Engineer: The target is imidazole glycerol phosphate synthase from Candidatus Nasuia deltocephalinicola: MINVGIVDFGFGNLKSIIQILKKIKIDLNIYLINENFKNFKKIDKLIIPGQGFNYKWIFNFFKNNFHKFINLIINKTILGICVGKQVFFNKSEEFDSESLFLFKGNIKKFINNYFKNKIPNIGWKKVFFINNHFLLNNLNNSNNFYFSHSYYLIPFENNYTFGLTKNRICFSSIYIKNNIFLLQFHPEKSFKQGFLIFNNFFNWKI

The starting binder is this nanobody: QVQLQESGGGLVQAGGSLRLSCAASGSLASDTAMGWYRQAPGKQREFVAISVADLTNYAGSVKGRFTISRDNAKNTVYLQMNSLEPEDTAVYYCNVRNRNRQYWGQGTQVTVSA

Predicted starting complex, target first:
Amino acid sequence: MINVGIVDFGFGNLKSIIQILKKIKIDLNIYLINENFKNFKKIDKLIIPGQGFNYKWIFNFFKNNFHKFINLIINKTILGICVGKQVFFNKSEEFDSESLFLFKGNIKKFINNYFKNKIPNIGWKKVFFINNHFLLNNLNNSNNFYFSHSYYLIPFENNYTFGLTKNRICFSSIYIKNNIFLLQFHPEKSFKQGFLIFNNFFNWKI
Amino acid sequence: QVQLQESGGGLVQAGGSLRLSCAASGSLASDTAMGWYRQAPGKQREFVAISVADLTNYAGSVKGRFTISRDNAKNTVYLQMNSLEPEDTAVYYCNVRNRNRQYWGQGTQVTVSA
């Protein structure tokens, strides 16, 4: 029995994540975590979802509630998705605001030019796995995942990049450090390979 | 079945250069990752550089000094190591990730003297 928290920003459509979690053969208790949630010690694994249009709201949520989540962030297994990945890094071009400052790196915007690279990066793109991790078990050298983002990660510590993706430029699409797993794509929208990522996440033990 | 043959290690003075090569035998997929790890005495094996398709990634400690390249016709990956420092002294291992399997070379010693 795994107690999983999904951070609920008070408006998002969390249904895609919940539907995937219901298909996992591990017994899961699903908790929606907002600023009123009291039972943080019972949470085993945390999912931080994100949507581009909610970017400022998501940052403010973590800024205002940081002291409530610090023990979860430091000591529990965490999956950050899209904007939920980006909040972990110390700089963002999207907002002139501070993030969680847990990791060093730049969150930068794709540059629009008259060549074919559109902003935002939307659709199925290939992720090349460059390091082994339990999270990536039963997946090929590369897999297609669904992306929808205008900003990308250039980390200072490239040792923790486990996946690379190209949209005119090469960026870190999978960043894993210790207990924190950060994905730029949406595994909840990525069918079979997305399901495998979730399944591996819940079977992973520190 | 992938077999790896590494070459190019040795002793070099600080500030010098070496080029490592690793030739892979067998059939490789187009998305095969080929790269380098290293292990200094008493330390854990650490990532150095990787090449997959037309993408590259480097450890921060070697970025700007080391360059990875490939010759796909020869199934060979190279590591050009410039501006070598004593801290680069290690056994360097070729790594190939083909399909869902990893393959490791025997390792080649690189020693950088002050």
């Amino acid at each position: 029995m795994i107690n999983v928290g999904i951070v609920d920003f008070g408006f998002g459509n969390l249904k895609s994540i919940i539907q995937i979690l219901k298909k996992i053969k591990i017994d899961l208790n699903i908790y929606l975590i907002n600023e009123n949630f009291k039972n943080f010690k019972k949470i085993d694994k945390l999912i931080i979802p994100g949507q581009g249009f909610n970017y400022k709201w998501i940052f403010n949520f973590f800024k205002n509630n940081f002291h409530k989540f610090i023990n979860l962030i430091i000591n529990k297994t965490i999956l950050g998705i899209c904007v939920g990945k980006q909040v972990f890094f110390n700089k963002s071009e999207e907002f002139d605001s501070e993030s969680l400052f847990l990791f060093k790196g730049n969150i930068k915007k794709f540059i629009n030019n008259y060549f074919k690279n559109k902003i935002p990066n939307i659709g199925w793109k290939k992720v090349f796995f460059i390091n082994n991790h339990f999270l990536l078990n039963n997946l090929n050298n590369s897999n297609n995942f669904y992306f929808s983002h205008s900003y990308y990660l250039i980390p200072f510590e490239n040792n923790y990049t486990f996946g690379l993706t190209k949209n005119r430029i090469c960026f870190s699409s999978i960043y894993i450090k210790n207990n924190i797993f950060l994905l730029q794509f949406h595994p909840e929208k990525s069918f079979k390979q997305g399901f495998l990522i979730f399944n591996n996440f819940f079977n992973w033990k520190i | 079945q992938v077999q790896l043959q590494e070459s190019g290690g040795g002793l070099v003075q600080a500030g010098g250069s070496l080029r490592l090569s690793c030739a892979a035998s067998g059939s490789l997929a187009s998305d095969t990752a080929m790269g380098w790890y290293r292990q200094a005495p008493g330390k854990q094996r650490e990532f150095v550089a990787i090449s997959v398709a037309d993408l590259t990634n480097y450890a921060g400690s070697v970025k700007g000094r080391f360059t990875i390249s490939r010759d796909n016709a020869k199934n060979t990956v190279y590591l050009q190591m410039n501006s070598l420092e004593p801290e680069d002294t290690a056994v360097y291992y070729c790594n190939v990730r083909n399909r869902n399997r990893q393959y490791w070379g025997q390792g080649t010693q690189v020693t950088v003297s002050a």

With residues numbered sequentially along each chain, how does it sit on the target?

Analyst: The structures and all changes in binding are computed predictions, not measurements. In CDR2, Val52, Ala53 and Leu55 gather around target Phe128, Ile50 rests on target Ile130, and Asp54 forms a salt bridge with target Lys166. Asp31 of CDR1 hydrogen-bonds to target Ser142, while CDR3 lies along target Phe129, Asn132 and Asn141. From the framework, Tyr37 reaches target Asn131 and Phe47 meets target Asn159.

Engineer: Tell me whether N57D, in CDR2, leaves the nanobody binding better or worse than the starting design.

Analyst: Better, by prediction, so this mutant becomes the current lead. Asn57 rests against target Leu164, whereas the similarly sized but negative Asp57 only grazes Leu164 and Asn158. Elsewhere, binder Arg45 and Asn98 gain hydrogen bonds to target Asn159 and Asn141 respectively, and binder Tyr58 loses its backbone bond to target Asn158. The benefit may therefore be indirect.

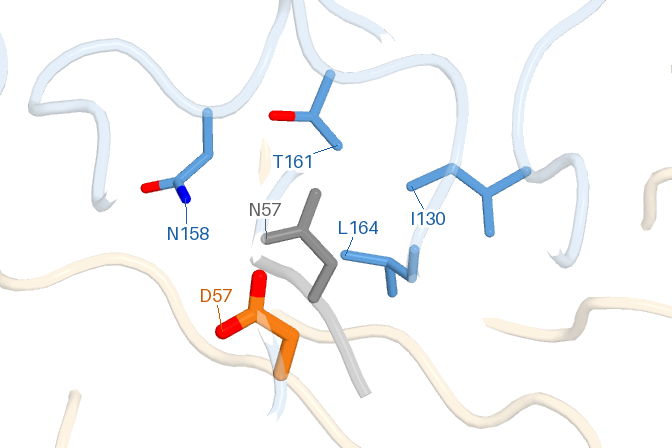
N57D, with the old side chain gray, the new one orange, and target Ile130, Asn158, Thr161 and Leu164 blue. Throughout, dashed lines are the polar contacts of just the one model drawn; some don't hold up in repeat predictions, and the text doesn't count them.

Engineer: How does the A33P mutant, in CDR1, stack up against the current lead?

Analyst: Far behind it in predicted binding. Ala33 sits against target Ile130, and with proline the nanobody cannot be placed reliably. Proline restricts the backbone and removes its amide hydrogen, which may distort this end of the loop.

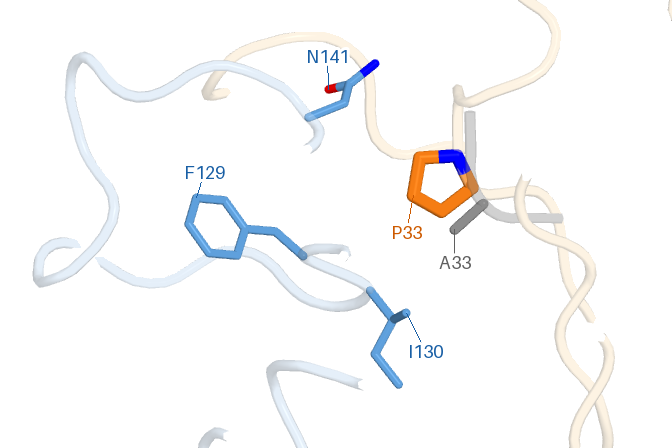
A33P beside target Phe129, Ile130 and Asn141.

Engineer: Would T32S, next door, strengthen the grip?

Analyst: No, it weakens the modelled grip. Serine lacks threonine's methyl group, but both merely brush target Asn141. The differences appear in CDR3: Arg97 trades a hydrogen bond to the backbone of target Asn131 for one to Asn141, binder Asn98 loses its bond to that residue, and binder Asn100 gains one to the backbone of target Leu139. The methyl may help keep the neighboring loops arranged.

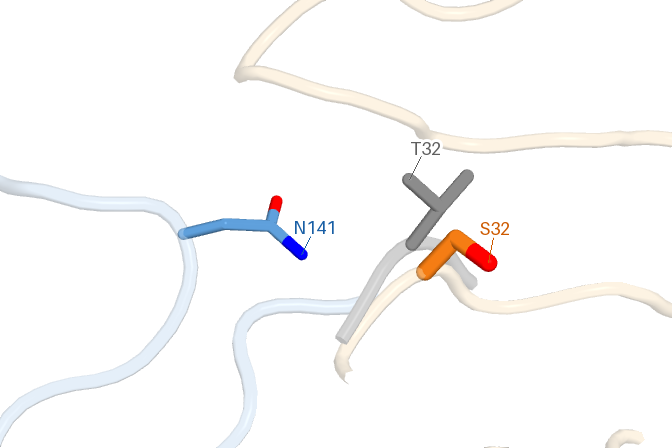
T32S beside target Asn141.

Engineer: Does Q102K, in CDR3, improve recognition of the target?

Analyst: Yes, predicted recognition improves, and Q102K joins N57D in the current lead. Lys102 keeps glutamine's hydrogen bond to target Asn131 and its contact with Asn132, and now also lies against Asn131. Binder Leu55 picks up target Thr165, and binder Asn100 bonds to target Asn137. A long, flexible chain ending in a hydrogen-bond donor seems to suit this asparagine-rich loop.

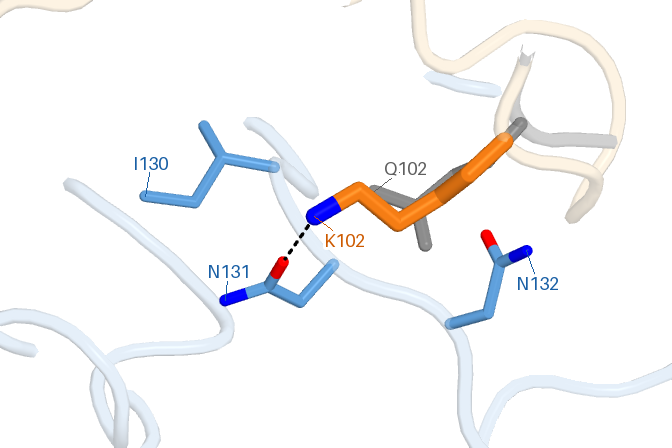
Q102K with target Ile130, Asn131 and Asn132.

Engineer: How does Y58W, in CDR2, change affinity?

Analyst: It is expected to lower it. Tyr58 only skims target Asn158, while Trp58 makes a backbone hydrogen bond to it. That apparent gain leaves the larger ring's poorer result unexplained.

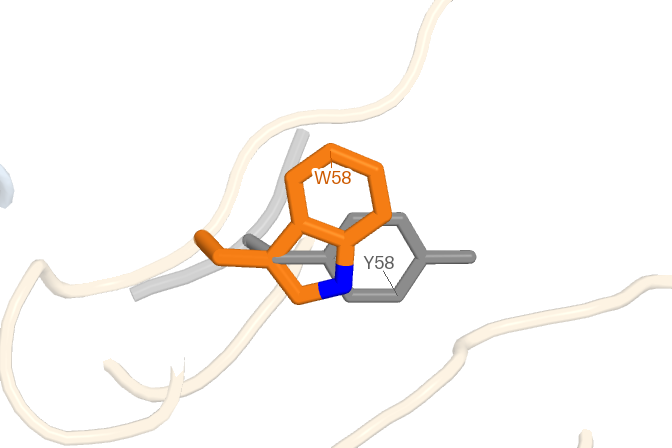
Y58W, with no target residue near enough to be drawn.

Engineer: Does D31T, in CDR1, leave binding better or worse than the current lead?

Analyst: Much worse, the prediction says. Asp31 fits against target Phe128, Asn141 and Ser142 and hydrogen-bonds to the serine. The threonine mutant has no dependable bound position, perhaps because a neutral, branched side chain cannot reproduce the carboxylate's interactions.

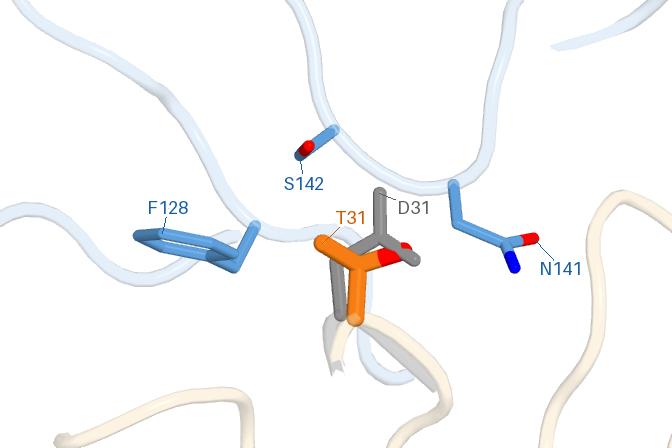
D31T laid onto the earlier design's pose, with target Phe128, Asn141 and Ser142.

Engineer: How does A53L, in CDR2, compare with the current lead on binding?

Analyst: It is predicted to fall far behind. Ala53 touches target Phe128, and leucine leaves the docking uncertain. Although leucine usually suits an aromatic neighbor, there may be room here for little more than a methyl group.

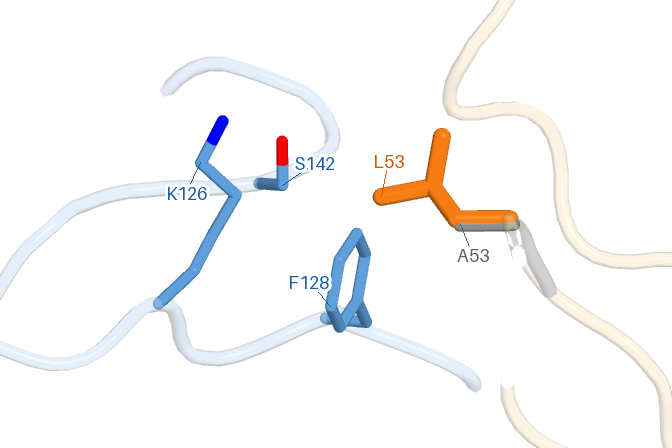
A53L laid onto the earlier design's pose, with target Lys126, Phe128 and Ser142.

Engineer: Would K102H, in CDR3, tighten the nanobody's hold?

Analyst: No, the computed hold weakens sharply. His102 still lies against target Asn131 and Asn132, but it hydrogen-bonds to the backbone of Asn132 where lysine bonds to Asn131. Binder Leu55 also loses target Thr165. Both glutamine and lysine bond to Asn131, so the shorter, stiffer histidine may be missing a useful partner, though these shifts look modest for so large a drop.

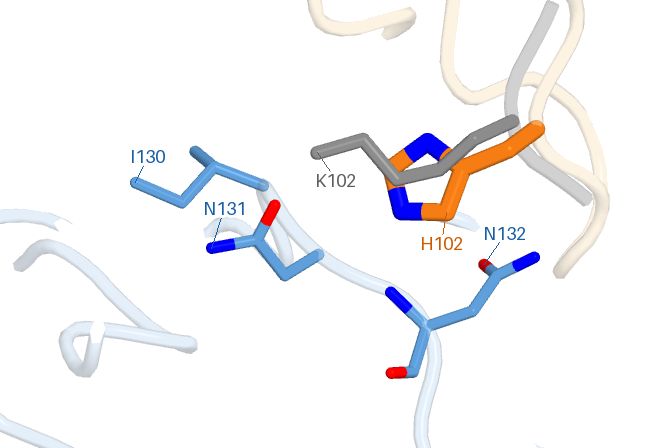
K102H with target Ile130, Asn131 and Asn132.

Engineer: Does N100Y, also in CDR3, confer better recognition?

Analyst: No, predicted recognition is far worse. Asn100 hydrogen-bonds to target Asn137 and, through its backbone, to Asn132. With tyrosine, no trustworthy complex emerges. A bulky ring may not fit where the small amide meets this target loop.

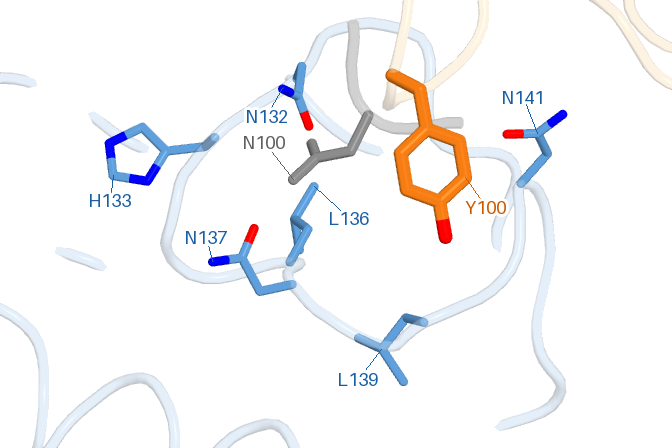
N100Y among target Asn132, His133, Leu136, Asn137, Leu139 and Asn141.

Engineer: What does D31G, in CDR1, do to affinity?

Analyst: It is expected to lower it greatly. Glycine removes the side chain that meets target Phe128, Asn141 and Ser142, and the nanobody's placement becomes doubtful. Lost contact and a floppier loop could both contribute.

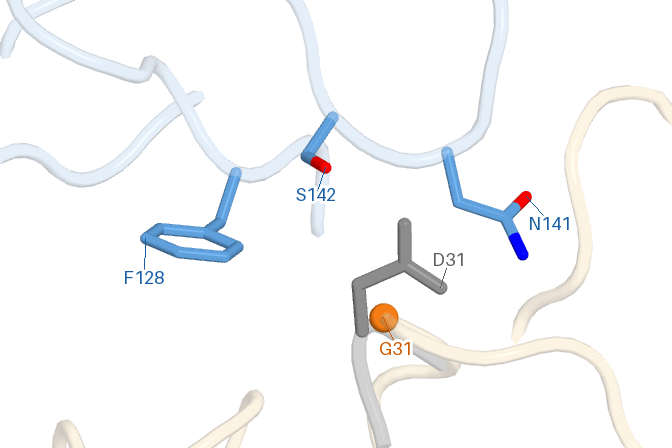
D31G laid onto the earlier design's pose, with target Phe128, Asn141 and Ser142.

Engineer: Tell me whether D31A binds better or worse than the current lead.

Analyst: Far worse in the prediction, again without a reliable bound arrangement. Alanine lacks glycine's unusual flexibility, so a loose backbone cannot be the whole story. Losing the carboxylate beside target Ser142 is the likelier common cause.

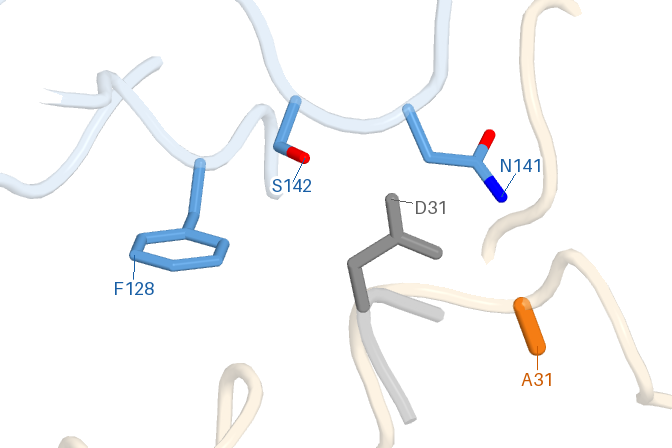
D31A laid onto the earlier design's pose, near target Phe128, Asn141 and Ser142.

Engineer: Where does L55A, in CDR2, stand against the current lead?

Analyst: Far behind on modelled binding. Leu55 nestles among target Phe128, Leu164, Thr165, Lys166 and Cys170, all on strands. The alanine mutant cannot be positioned with confidence, plausibly because a methyl group leaves this largely hydrophobic patch unfilled.

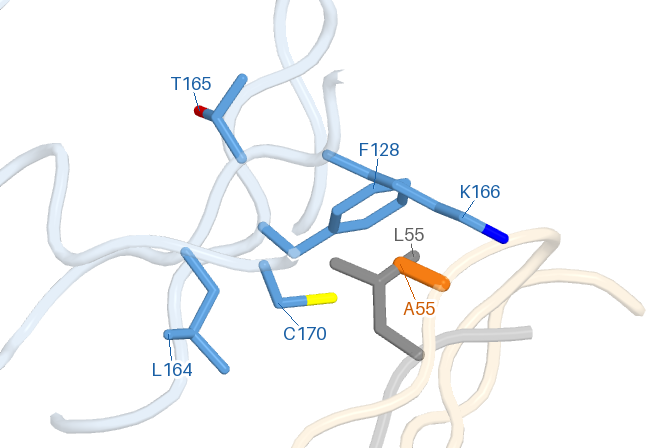
L55A with target Phe128, Leu164, Thr165, Lys166 and Cys170.

Engineer: Would R97Y, in CDR3, strengthen the grip?

Analyst: Yes, the predicted grip is much stronger, and the current lead becomes N57D/R97Y/Q102K. Arg97 lies along target Phe129, Ile130 and Asn131, with hydrogen bonds to the Asn131 backbone and to Asn132. Tyr97 gives up those bonds but extends the packing to target Asn132 and Asn141. Binder Asn100 also resettles, losing its backbone bond to target Asn132 while nestling against Asn132 and Leu136 and bonding to the His133 backbone. The broad ring's fit, with that adjustment, seems to outweigh the lost bonds.

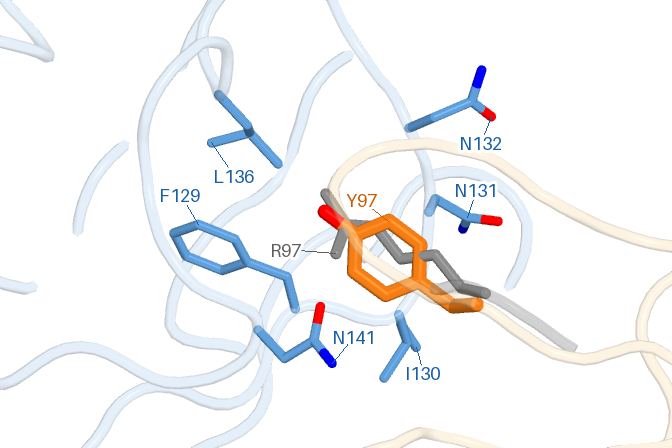
R97Y among target Phe129, Ile130, Asn131, Asn132, Leu136 and Asn141.

Engineer: Does D31H, in CDR1, improve recognition?

Analyst: No, computed recognition worsens greatly, and no convincing binding mode appears. Histidine can form hydrogen bonds, but it is bulkier than aspartate and lacks the negative charge. Polarity alone seems insufficient beside target Ser142.

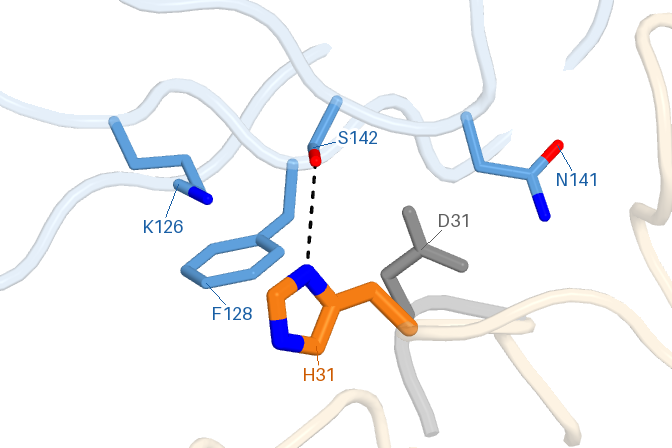
D31H with target Lys126, Phe128, Asn141 and Ser142.

Engineer: How does D54E, in CDR2, affect affinity?

Analyst: Predicted affinity is about unchanged, so the current lead keeps Asp54. Its salt bridge to target Lys166 disappears with the longer glutamate, which finds no lasting contact. That suggests the bridge contributes little, as is common for charge pairs exposed to water.

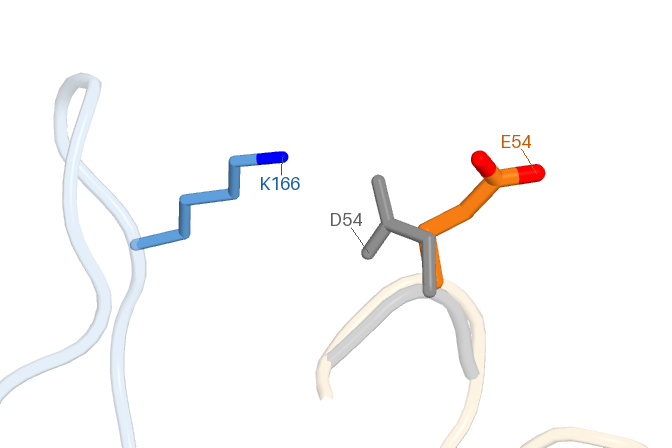
D54E beside target Lys166.

Engineer: Does L55I, in CDR2, leave binding better or worse?

Analyst: Neither; modelled binding looks about equal, and Leu55 stays. Isoleucine covers the same target residues, Phe128, Leu164, Thr165, Lys166 and Cys170, while binder Asp54 adds a backbone hydrogen bond to target Lys166. Taken with L55A, this suggests hydrophobic bulk matters more here than the exact branching.

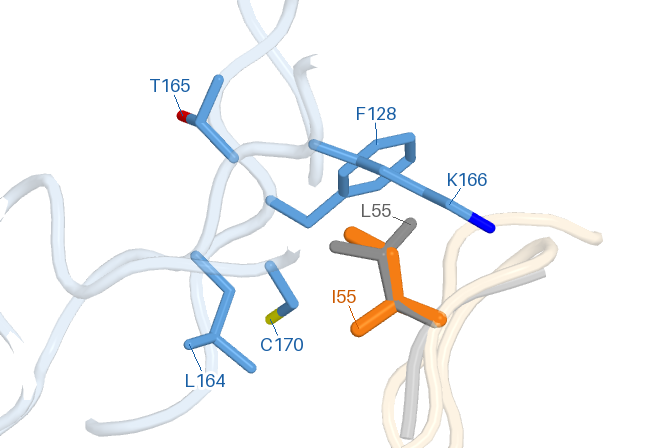
L55I with target Phe128, Leu164, Thr165, Lys166 and Cys170.

Engineer: How does the I50G mutant, in CDR2, stack up against the current lead?

Analyst: Behind it, by prediction. Ile50 leans on target Ile130, whereas glycine keeps no stable contact with the target. Losing that hydrophobic pairing probably accounts for the decline.

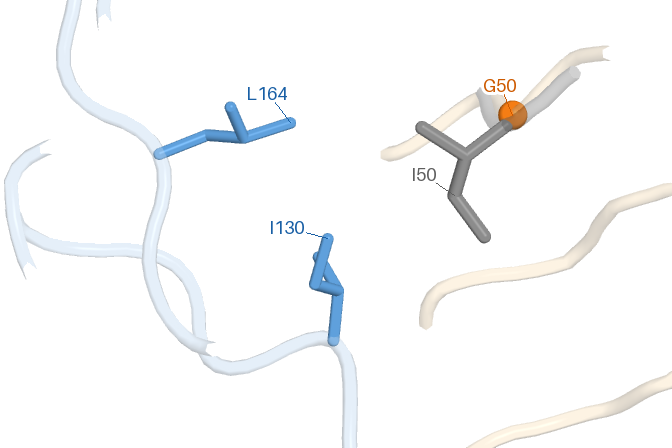
I50G with target Ile130 and Leu164.

Engineer: Which design comes out best overall?

Analyst: The one carrying the mutations N57D/R97Y/Q102K. It is predicted to bind far better than the start, with a confidently modelled interface. Its sequence is: QVQLQESGGGLVQAGGSLRLSCAASGSLASDTAMGWYRQAPGKQREFVAISVADLTDYAGSVKGRFTISRDNAKNTVYLQMNSLEPEDTAVYYCNVYNRNRKYWGQGTQVTVSA

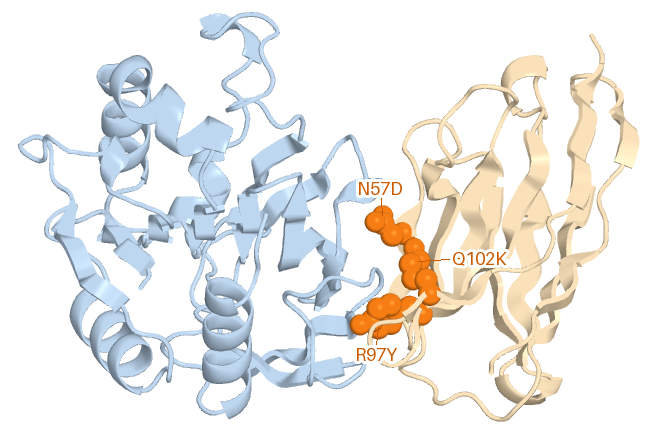
The whole final complex, with the target pale blue, the binder pale orange, and side chains that differ from the start as orange spheres.

Engineer: What does this target want from a binder?

Analyst: The predictions favor well-fitted hydrophobic side chains in CDR2. That means leucine or isoleucine at binder position 55 for the patch around target Phe128 and Leu164, a small alanine at 53 against target Phe128, and isoleucine at 50 against target Ile130. Aspartate is preferred to asparagine at 57, possibly indirectly, while either acidic residue serves at 54.

Along the target's stretch from Phe129 to Ser142, they favor a mix of packing and polar contacts: the binder's broad Tyr97 ring, its compact Asn100 amide, its long Lys102 reaching target Asn131, and its Asp31 bonded to target Ser142.

They argue against replacing binder Asp31, trimming positions 32, 50 or 55, adding bulk at 53, 58 or 100, and placing proline at 33 or histidine at 102. Close fit appears a better guide to predicted binding than simply adding hydrogen bonds.